# A helical minibinder on the surface of a polyketide cyclase

The surface of the polyketide cyclase considered here centres on a helical stretch rich in methionine and other nonpolar side chains. Neighbouring strands and loops add further methionines, and arginine, lysine and glutamate residues lie alongside them.

Target sequence: MAITFEHGIDLPHSPHEVFTLLDDYSKVPLWLKRCEGVAKQGTGPNKVGDKLRYAYNEAGRHGLMDGVITAYETDRHMAYRYFDKMMAVAVEFRMAPNGEGTRLTHRIEITPHSFMAKLMTPMFRMKLPRQTVQTMENVRALLARSSVVALSEAERQH

Starting binder, 82 residues: GDPELILELIEELKDFEFFYSFFEDFEEDIEEEIDDSSDDDDDDDEEEEIYIEKTVIEYMKIMMAVMYRRIMRKIIKAVRKR

Backbone model:
Amino acid sequence: MAITFEHGIDLPHSPHEVFTLLDDYSKVPLWLKRCEGVAKQGTGPNKVGDKLRYAYNEAGRHGLMDGVITAYETDRHMAYRYFDKMMAVAVEFRMAPNGEGTRLTHRIEITPHSFMAKLMTPMFRMKLPRQTVQTMENVRALLARSSVVALSEAERQH
Amino acid sequence: GDPELILELIEELKDFEFFYSFFEDFEEDIEEEIDDSSDDDDDDDEEEEIYIEKTVIEYMKIMMAVMYRRIMRKIIKAVRKR
């Protein structure tokens, strides 16, 4: 039994700018609440099948999930599957051009595995939409900040 | 009981503790939402959503208490079986 939510926003940034932010794992803690870090196991360009480690802090408790890249299309689409003994979480971002900007769509799917996680279903159904909307607003804010910094540096160079 | 059963039950208790911490964060978020909305009383859909949220919180409290008691009874029984 999977719990899903999808949310979309319009951004005044190109698909490349949006993709570049989301693909920078060092910045994930800046827009994803409770994330302590995301790390890729191995080197080289990201590709489907690359393994990730997701570290988080939930109410003072540290946790880890193993992950894998499940979709990777530069400037268009990225997806991941994270998992532990309690649940699996599929994370997806799609970027569609919208004039000079981007329609960013974010989808989350939670599949509880353990009996305890299945009992959490009502809470997941209520919490997931709020967290997804907040994540997307955090991404919007971070992109806006990054654009201001980039403009300032271009001005200094000329 | 045997040591493998006790270890399995301790892992079940650790899973419960993770579940409980996630619920505490959920309950805190809902309490903050209720405090913010209580000063603005011009949306009937918001009042119904708050009522549903409170009902879910109460359901989850009952389920967690039941699950905690079940886990602890199993552990006590397994320890005493020696």

Nothing here has been tested in an assay: the structures and all effects on binding are a model's predictions. In each round a script applies mutations to the working design, the best binder so far, and the variant is compared with it. All mutations are in the binder. The starting design has no reliable placement on the target.

## The aromatic stretch of helix 1

Round 1 introduces E17Y/F22Y, and predicted binding is essentially unchanged. On the binder's first helix, an acid becomes an aromatic residue and an existing ring acquires a hydroxyl group. Neither design settles into a dependable position, so there are no contacts to compare. The starting sequence remains the working design.

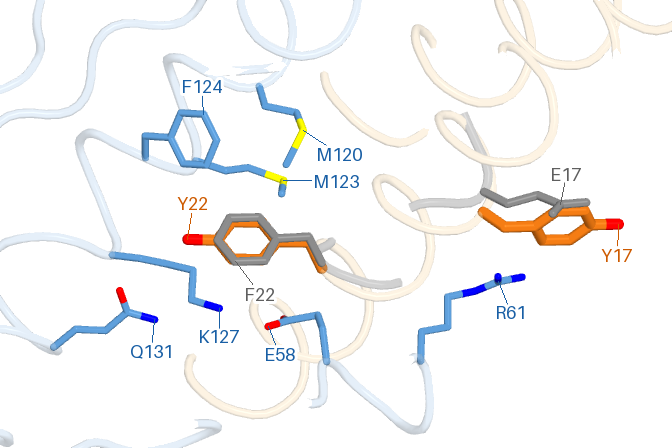
F22Y and E17Y, with old side chains in gray, new ones in orange, and target residues including E58, R61 and M123 in blue. Dashes in these pictures mark polar contacts in a single prediction; the text goes by what most predictions agree on, which may be fewer bonds.

In round 2, E17Y/F26H is predicted to bind more weakly. The same tyrosine now accompanies a smaller, more polar ring at binder position 26. Comparison with round 1 casts suspicion on the histidine, but without a trustworthy complex the cause stays open. The pair is dropped.

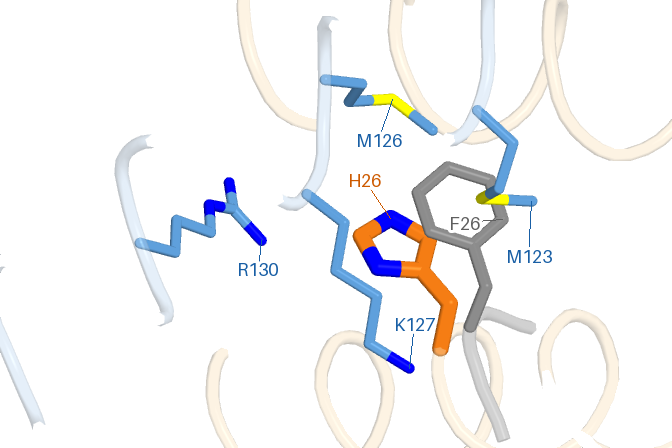
F26H beside target residues M123, M126, K127 and R130.

Round 3 brings F19W/F22L and a large predicted gain. The binder now takes up a definite position. Its W19 lies against target M86, M87, M116, A117, M120 and F124, while its L22 meets target E58 and M123. Flexible methionine side chains mould well around a broad indole, and leucine may fit its site more easily than a rigid ring. Either mutation could be responsible, and both enter the working design.

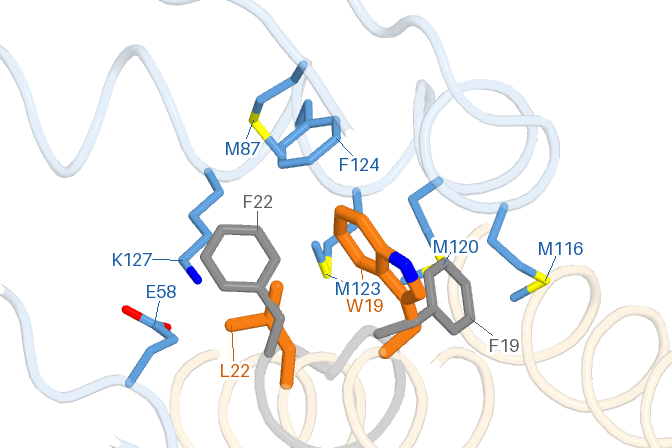
F19W and F22L among target residues E58, M87, M116, M120, M123 and F124.

L22F/M63I, in round 4, is disfavored by the calculation. The binder's restored F22 keeps target E58 and M123 and also reaches F124 and K127. On binder helix 2, isoleucine 63 touches target L119 as methionine did. Wider contact is evidently no guarantee of a better fit: the ring may crowd its site, or the branched isoleucine may suit the helix less. Neither is kept.

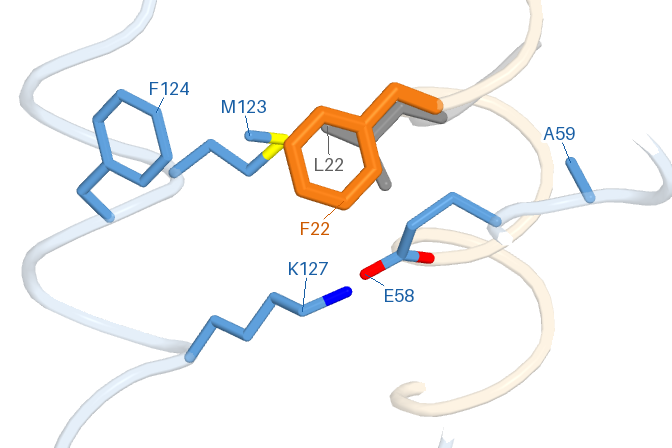
L22F with target residues E58, A59, M123, F124 and K127.

Round 5 makes E17I/F18V, a predicted loss. Binder E17 only grazes target R61, and isoleucine finds no lasting partner. Binder F18 rests on target R61 and M86, whereas valine gives up M86 and scarcely reaches R61. Removing the ring, a good partner for both arginine and methionine, is the likelier cost. The working design stands.

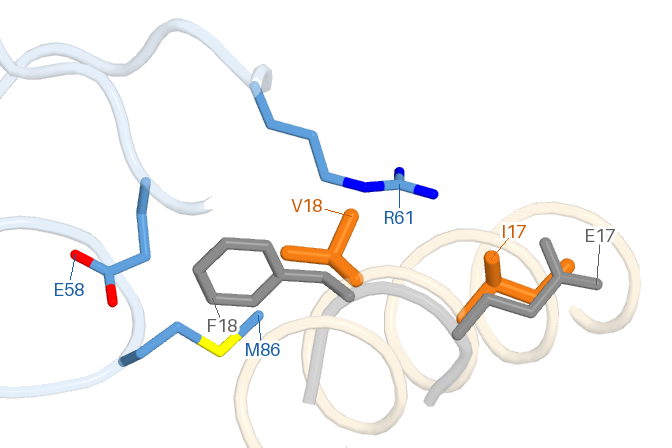
F18V and E17I near target residues E58, R61 and M86.

## Helix 2 and the edge around target R130

With E53D/M60Y, round 6 is predicted to bind far more weakly. In the working design, E53 leans on target M126 and forms a salt bridge with R130, while the binder's M60 nestles among target M120, P122 and M123. The variant cannot be placed reliably and is discarded. Aspartate may be too short for the bridge, or tyrosine poorly shaped for the methionine's site.

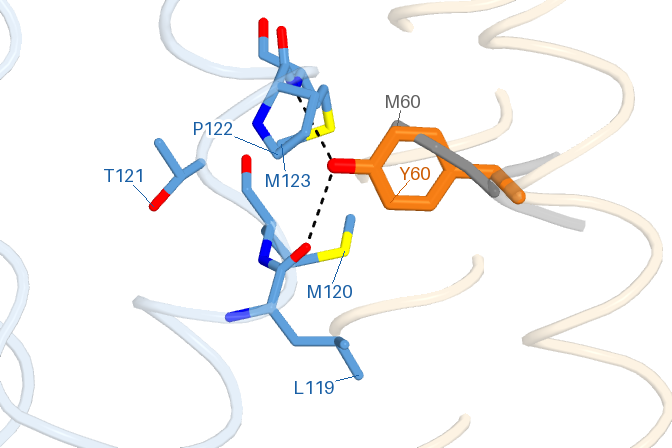
M60Y against the target stretch from L119 to M123.

Round 7 tries K14Q/V56F, which the calculation disfavors. Binder position 14 brushes target R61 with either side chain. At binder position 56, phenylalanine exchanges valine's contact with target M126 for P122 and M123. Elsewhere, binder F16 leaves target M116, and binder I30 and E33 stop packing against target R130. This suggests that the bulky ring shifts the whole binder, and the pair is set aside.

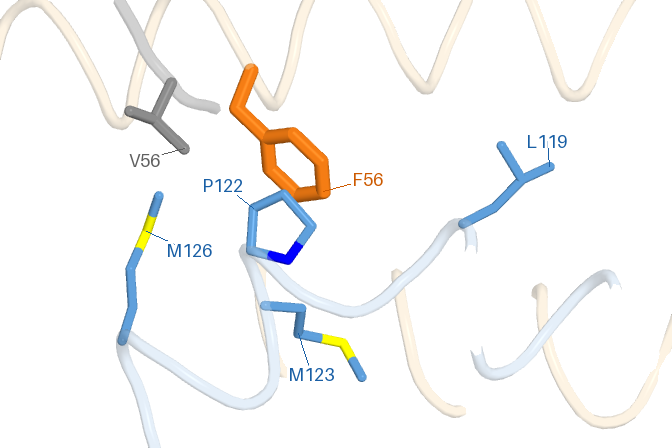
V56F with target residues L119, P122, M123 and M126.

In round 8, D29E/I57L is predicted to bind more tightly. Neither original residue holds a steady contact. The longer E29 on binder helix 1 just reaches target R130, and L57 on helix 2 settles against target M126, although binder D25 loses its packing on target A59. Both new residues also form helices more readily than those they replace, which may contribute. Both are carried forward.

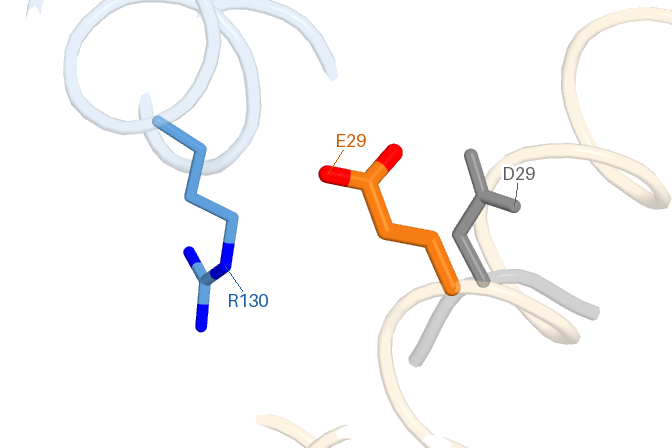
D29E beside target residue R130.

Round 9 pairs two mutations, F16K/E33L, for a large predicted loss. Binder F16 had covered target M116, and binder E33 had both lain along target R130 and paired with its charge. The variant puts a charge at the nonpolar contact and removes one from the salt bridge. Either mismatch could explain why it has no dependable placement, and it is not retained.

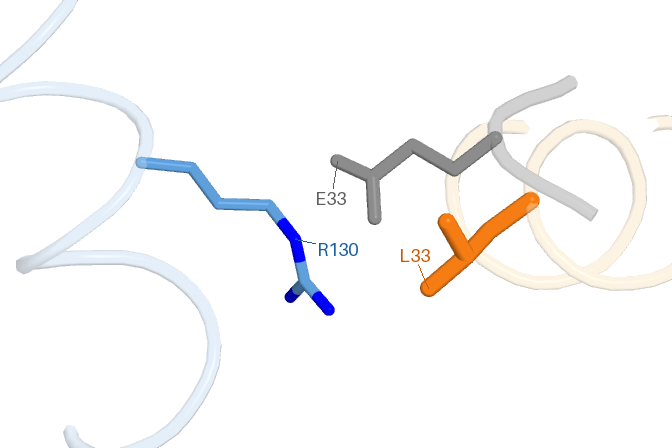
E33L beside target residue R130.

## The methionine-rich centre

E17P/F23N, in round 10, is strongly disfavored. Binder E17 has no stable target partner, but proline there is liable to disrupt helix 1. Binder F23 covers target M120 and M123, a greasy patch for which a small, polar asparagine is a poor match. The binding position becomes uncertain, and the working design is unchanged.

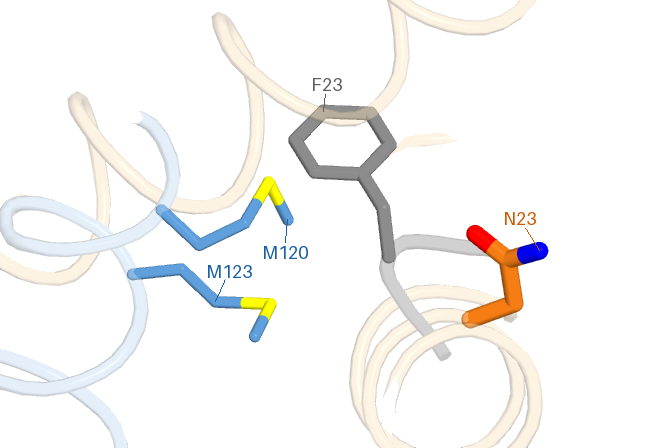
F23N, with the variant laid onto the earlier design's pose, near target M120 and M123.

Round 11 combines F23H/I30V/E33P/L57Y and is predicted to bind much more weakly. Every replaced residue had a target partner: binder F23 had M120 and M123, binder I30 and E33 had R130, and binder L57 had M126. No clear complex emerges. Added polarity, a missing salt bridge and a helical proline are all plausible causes, and none of the mutations is kept.

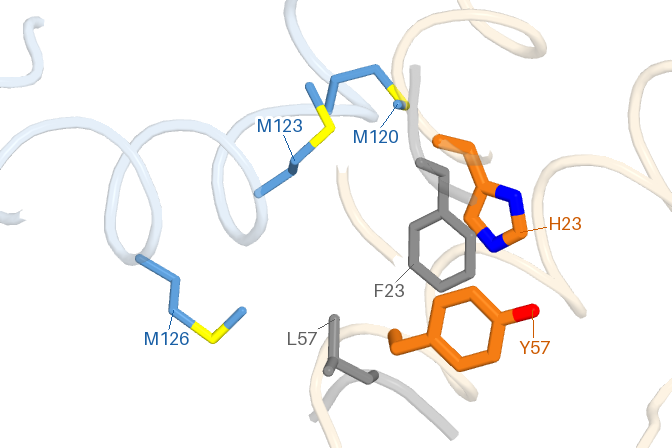
F23H and L57Y with target residues M120, M123 and M126.

Round 12 repeats L22F/M63I, now alongside the binder's E29 and L57, and the predicted loss is large. Binder F22 adds target F124 to its neighbours, and binder I63 retains target L119. Binder D25 gains salt bridges to target R34 and K127 but approaches the like-charged E58. Meanwhile binder F23, E33 and M60 lose their packing on target M120, R130 and M123, respectively. The pair again seems to unsettle the fit, and is again dropped.

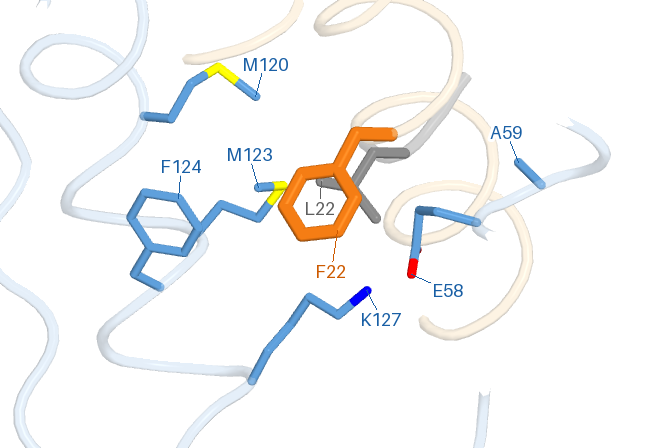
L22F among target residues E58, M120, M123, F124 and K127.

In round 13, W19L/L22V leaves predicted binding about where it was. Binder L19 keeps target M86, M116 and M120 but relinquishes M87, A117 and F124, while binder V22 preserves leucine's partners. New contacts may compensate: binder E11 forms a salt bridge with target K85, and binder E12 and D15 meet target M116 and M86, respectively. Tryptophan thus appears dispensable in this combination, though the working design keeps W19 and L22.

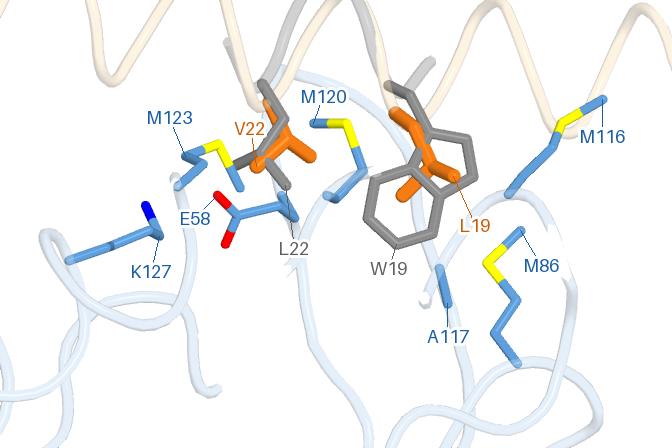
W19L and L22V with target residues E58, M86, M116, M120 and M123.

## The two helices from centre to rim

Round 14 applies K14R/S21T/E53D/M60A, and the calculation strongly disfavors it. Binder K14 and S21 only skim target R61 and A59, so the helix 2 mutations are the stronger suspects. Aspartate shortens the acid that pairs with target R130, and alanine removes most of the side chain lying on target M120, P122 and M123. The variant lacks a well-defined position and is discarded.

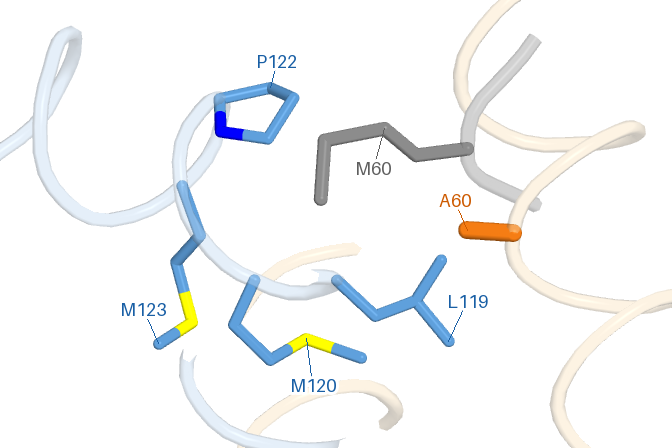
M60A with target residues L119, M120, P122 and M123.

For F18Y/I30M/E53D/V56F, round 15 returns a large predicted loss. Beforehand, binder F18 rests on target E58 and R61, binder I30 and E53 engage target R130, and binder E53 and V56 share target M126. Afterwards no contacts can be assigned with confidence. E53D and V56F have each appeared in disfavored variants, but their separate effects remain unknown. The working design holds.

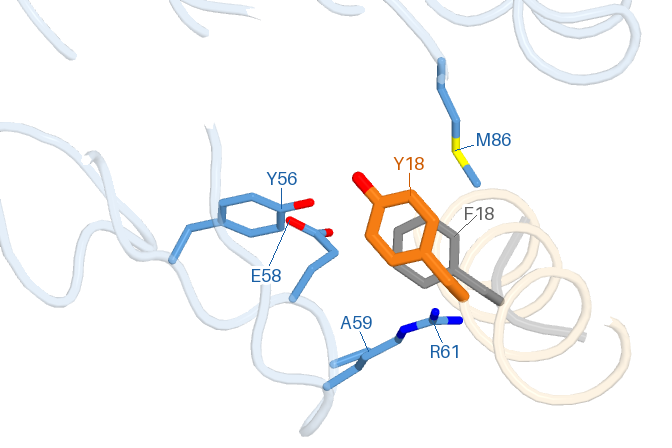
F18Y among target residues Y56, E58, A59, R61 and M86.

The round 16 variant, K14Y/S21W/E33V/M63W, is predicted to bind far more weakly. Large rings replace side chains that lightly touch target R61 and A59 or lie on target L119, and valine removes an acid paired with target R130. Crowding or the lost charge could account for the absence of a reliable complex. Nothing is carried forward.

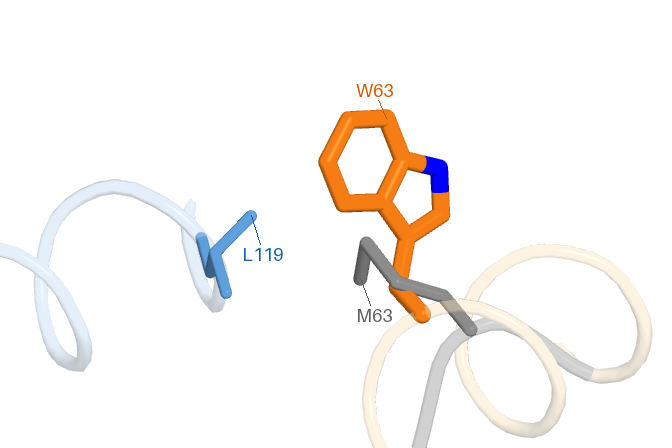
M63W beside target residue L119.

Round 17 introduces E24Q/D25E/M64L/M67V and is favored by the calculation. Where binder D25 only grazed target A59, the longer E25 lies against it and forms a salt bridge with target R34, despite nearing the like-charged E58. Binder Q24, like the glutamate before it, has no steady partner. Binder L64 and V67 inherit the methionines' contacts with target M120 and F115, respectively. The new bridge is an attractive explanation, though it is not isolated. All four mutations join the working design.

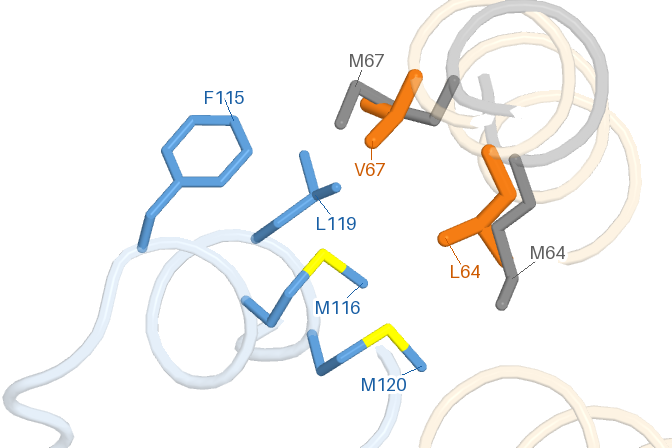
M67V and M64L with target residues F115, M116, L119 and M120.

In round 18, F23L/E25D/I30L/M60A gives a large predicted loss. Binder L23 keeps target M123 but loses M120, and binder A60 keeps only target M120. Binder D25 still bridges to target R34 but leaves A59, and binder L30 merely brushes target M126 and R130. Binder F16 and L57 also part from target M116 and M126. New salt bridges from binder D15 and E17 to target K85 and R61, and contact between binder W19 and target M123, apparently cannot offset the thinner core. The variant is dropped.

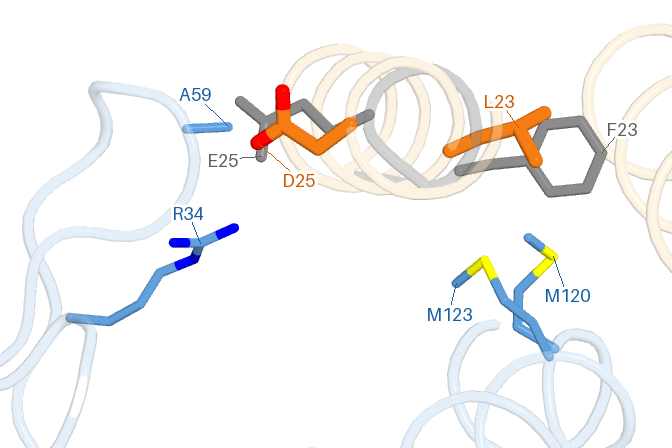
E25D and F23L with target residues R34, A59, M120 and M123.

Round 19 makes F23N/M60L, which is predicted to bind much more weakly. Binder F23 and M60 converge on target M120 and M123 from different helices, and with both altered no dependable placement remains. The polar asparagine is a likely liability, so whether leucine alone could stand in for methionine is unresolved. Neither mutation is kept.

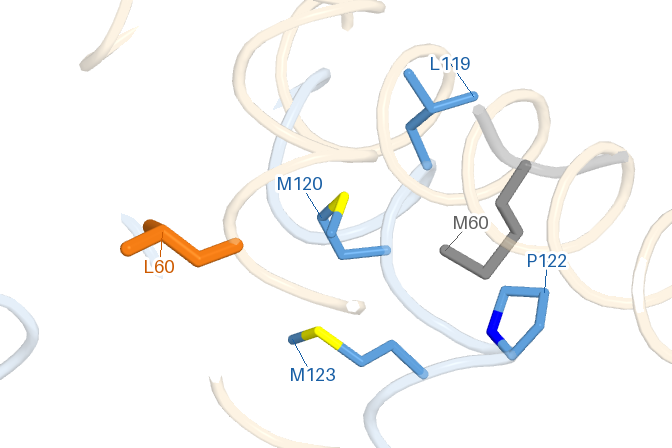
M60L, with the variant laid onto the earlier design's pose, near target L119, M120, P122 and M123.

## The interface as a whole

The best design is the one from round 17, which is predicted to bind far more tightly than the start and has a confidently modelled interface. It carries F19W/F22L, D29E/I57L and E24Q/D25E/M64L/M67V.

Final binder sequence: GDPELILELIEELKDFEFWYSLFQEFEEEIEEEIDDSSDDDDDDDEEEEIYIEKTVLEYMKIMLAVVYRRIMRKIIKAVRKR

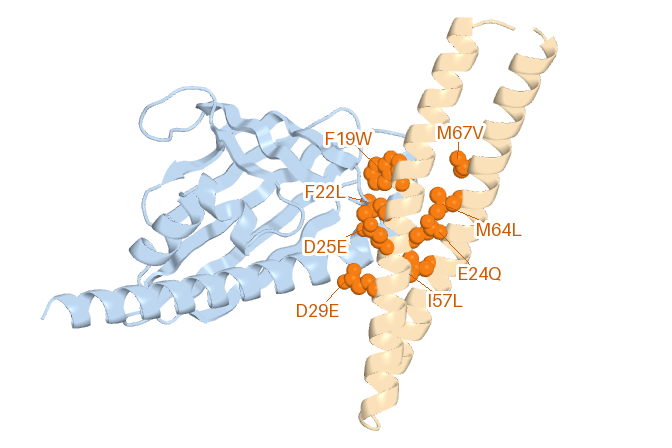
The whole final complex, with the target in pale blue, the binder in pale orange, and side chains that differ from the start as orange spheres.

The predictions favor a binder that covers the target's methionines with a continuous nonpolar face. Helix 1 supplies aromatic side chains at positions 16, 18, 19, 23 and 26, and a modest aliphatic one at 22, although leucine at 19 with valine at 22 does about as well. Helix 2 supplies V56 and L57 against target M126, a flexible M60 over target M120, P122 and M123, and M63, L64 and V67 against target L119, M120 and F115, respectively.

Around this face, the calculations favor glutamates that reach the target's arginines: binder E33 and E53 for target R130, and binder E25 for target R34. Binder K14 adds a backbone hydrogen bond with target R61.

Because mutations always come in groups here, what to avoid is inferred from patterns. The predictions disfavor variants that shrink binder F18, F23 or M60, make the aromatic face polar, remove or shorten the acids at 33 and 53, put proline in helix 1, or place rings at 22, 56, 60 or 63. Extra salt bridges at the rim are not expected to make up for lost packing at the centre.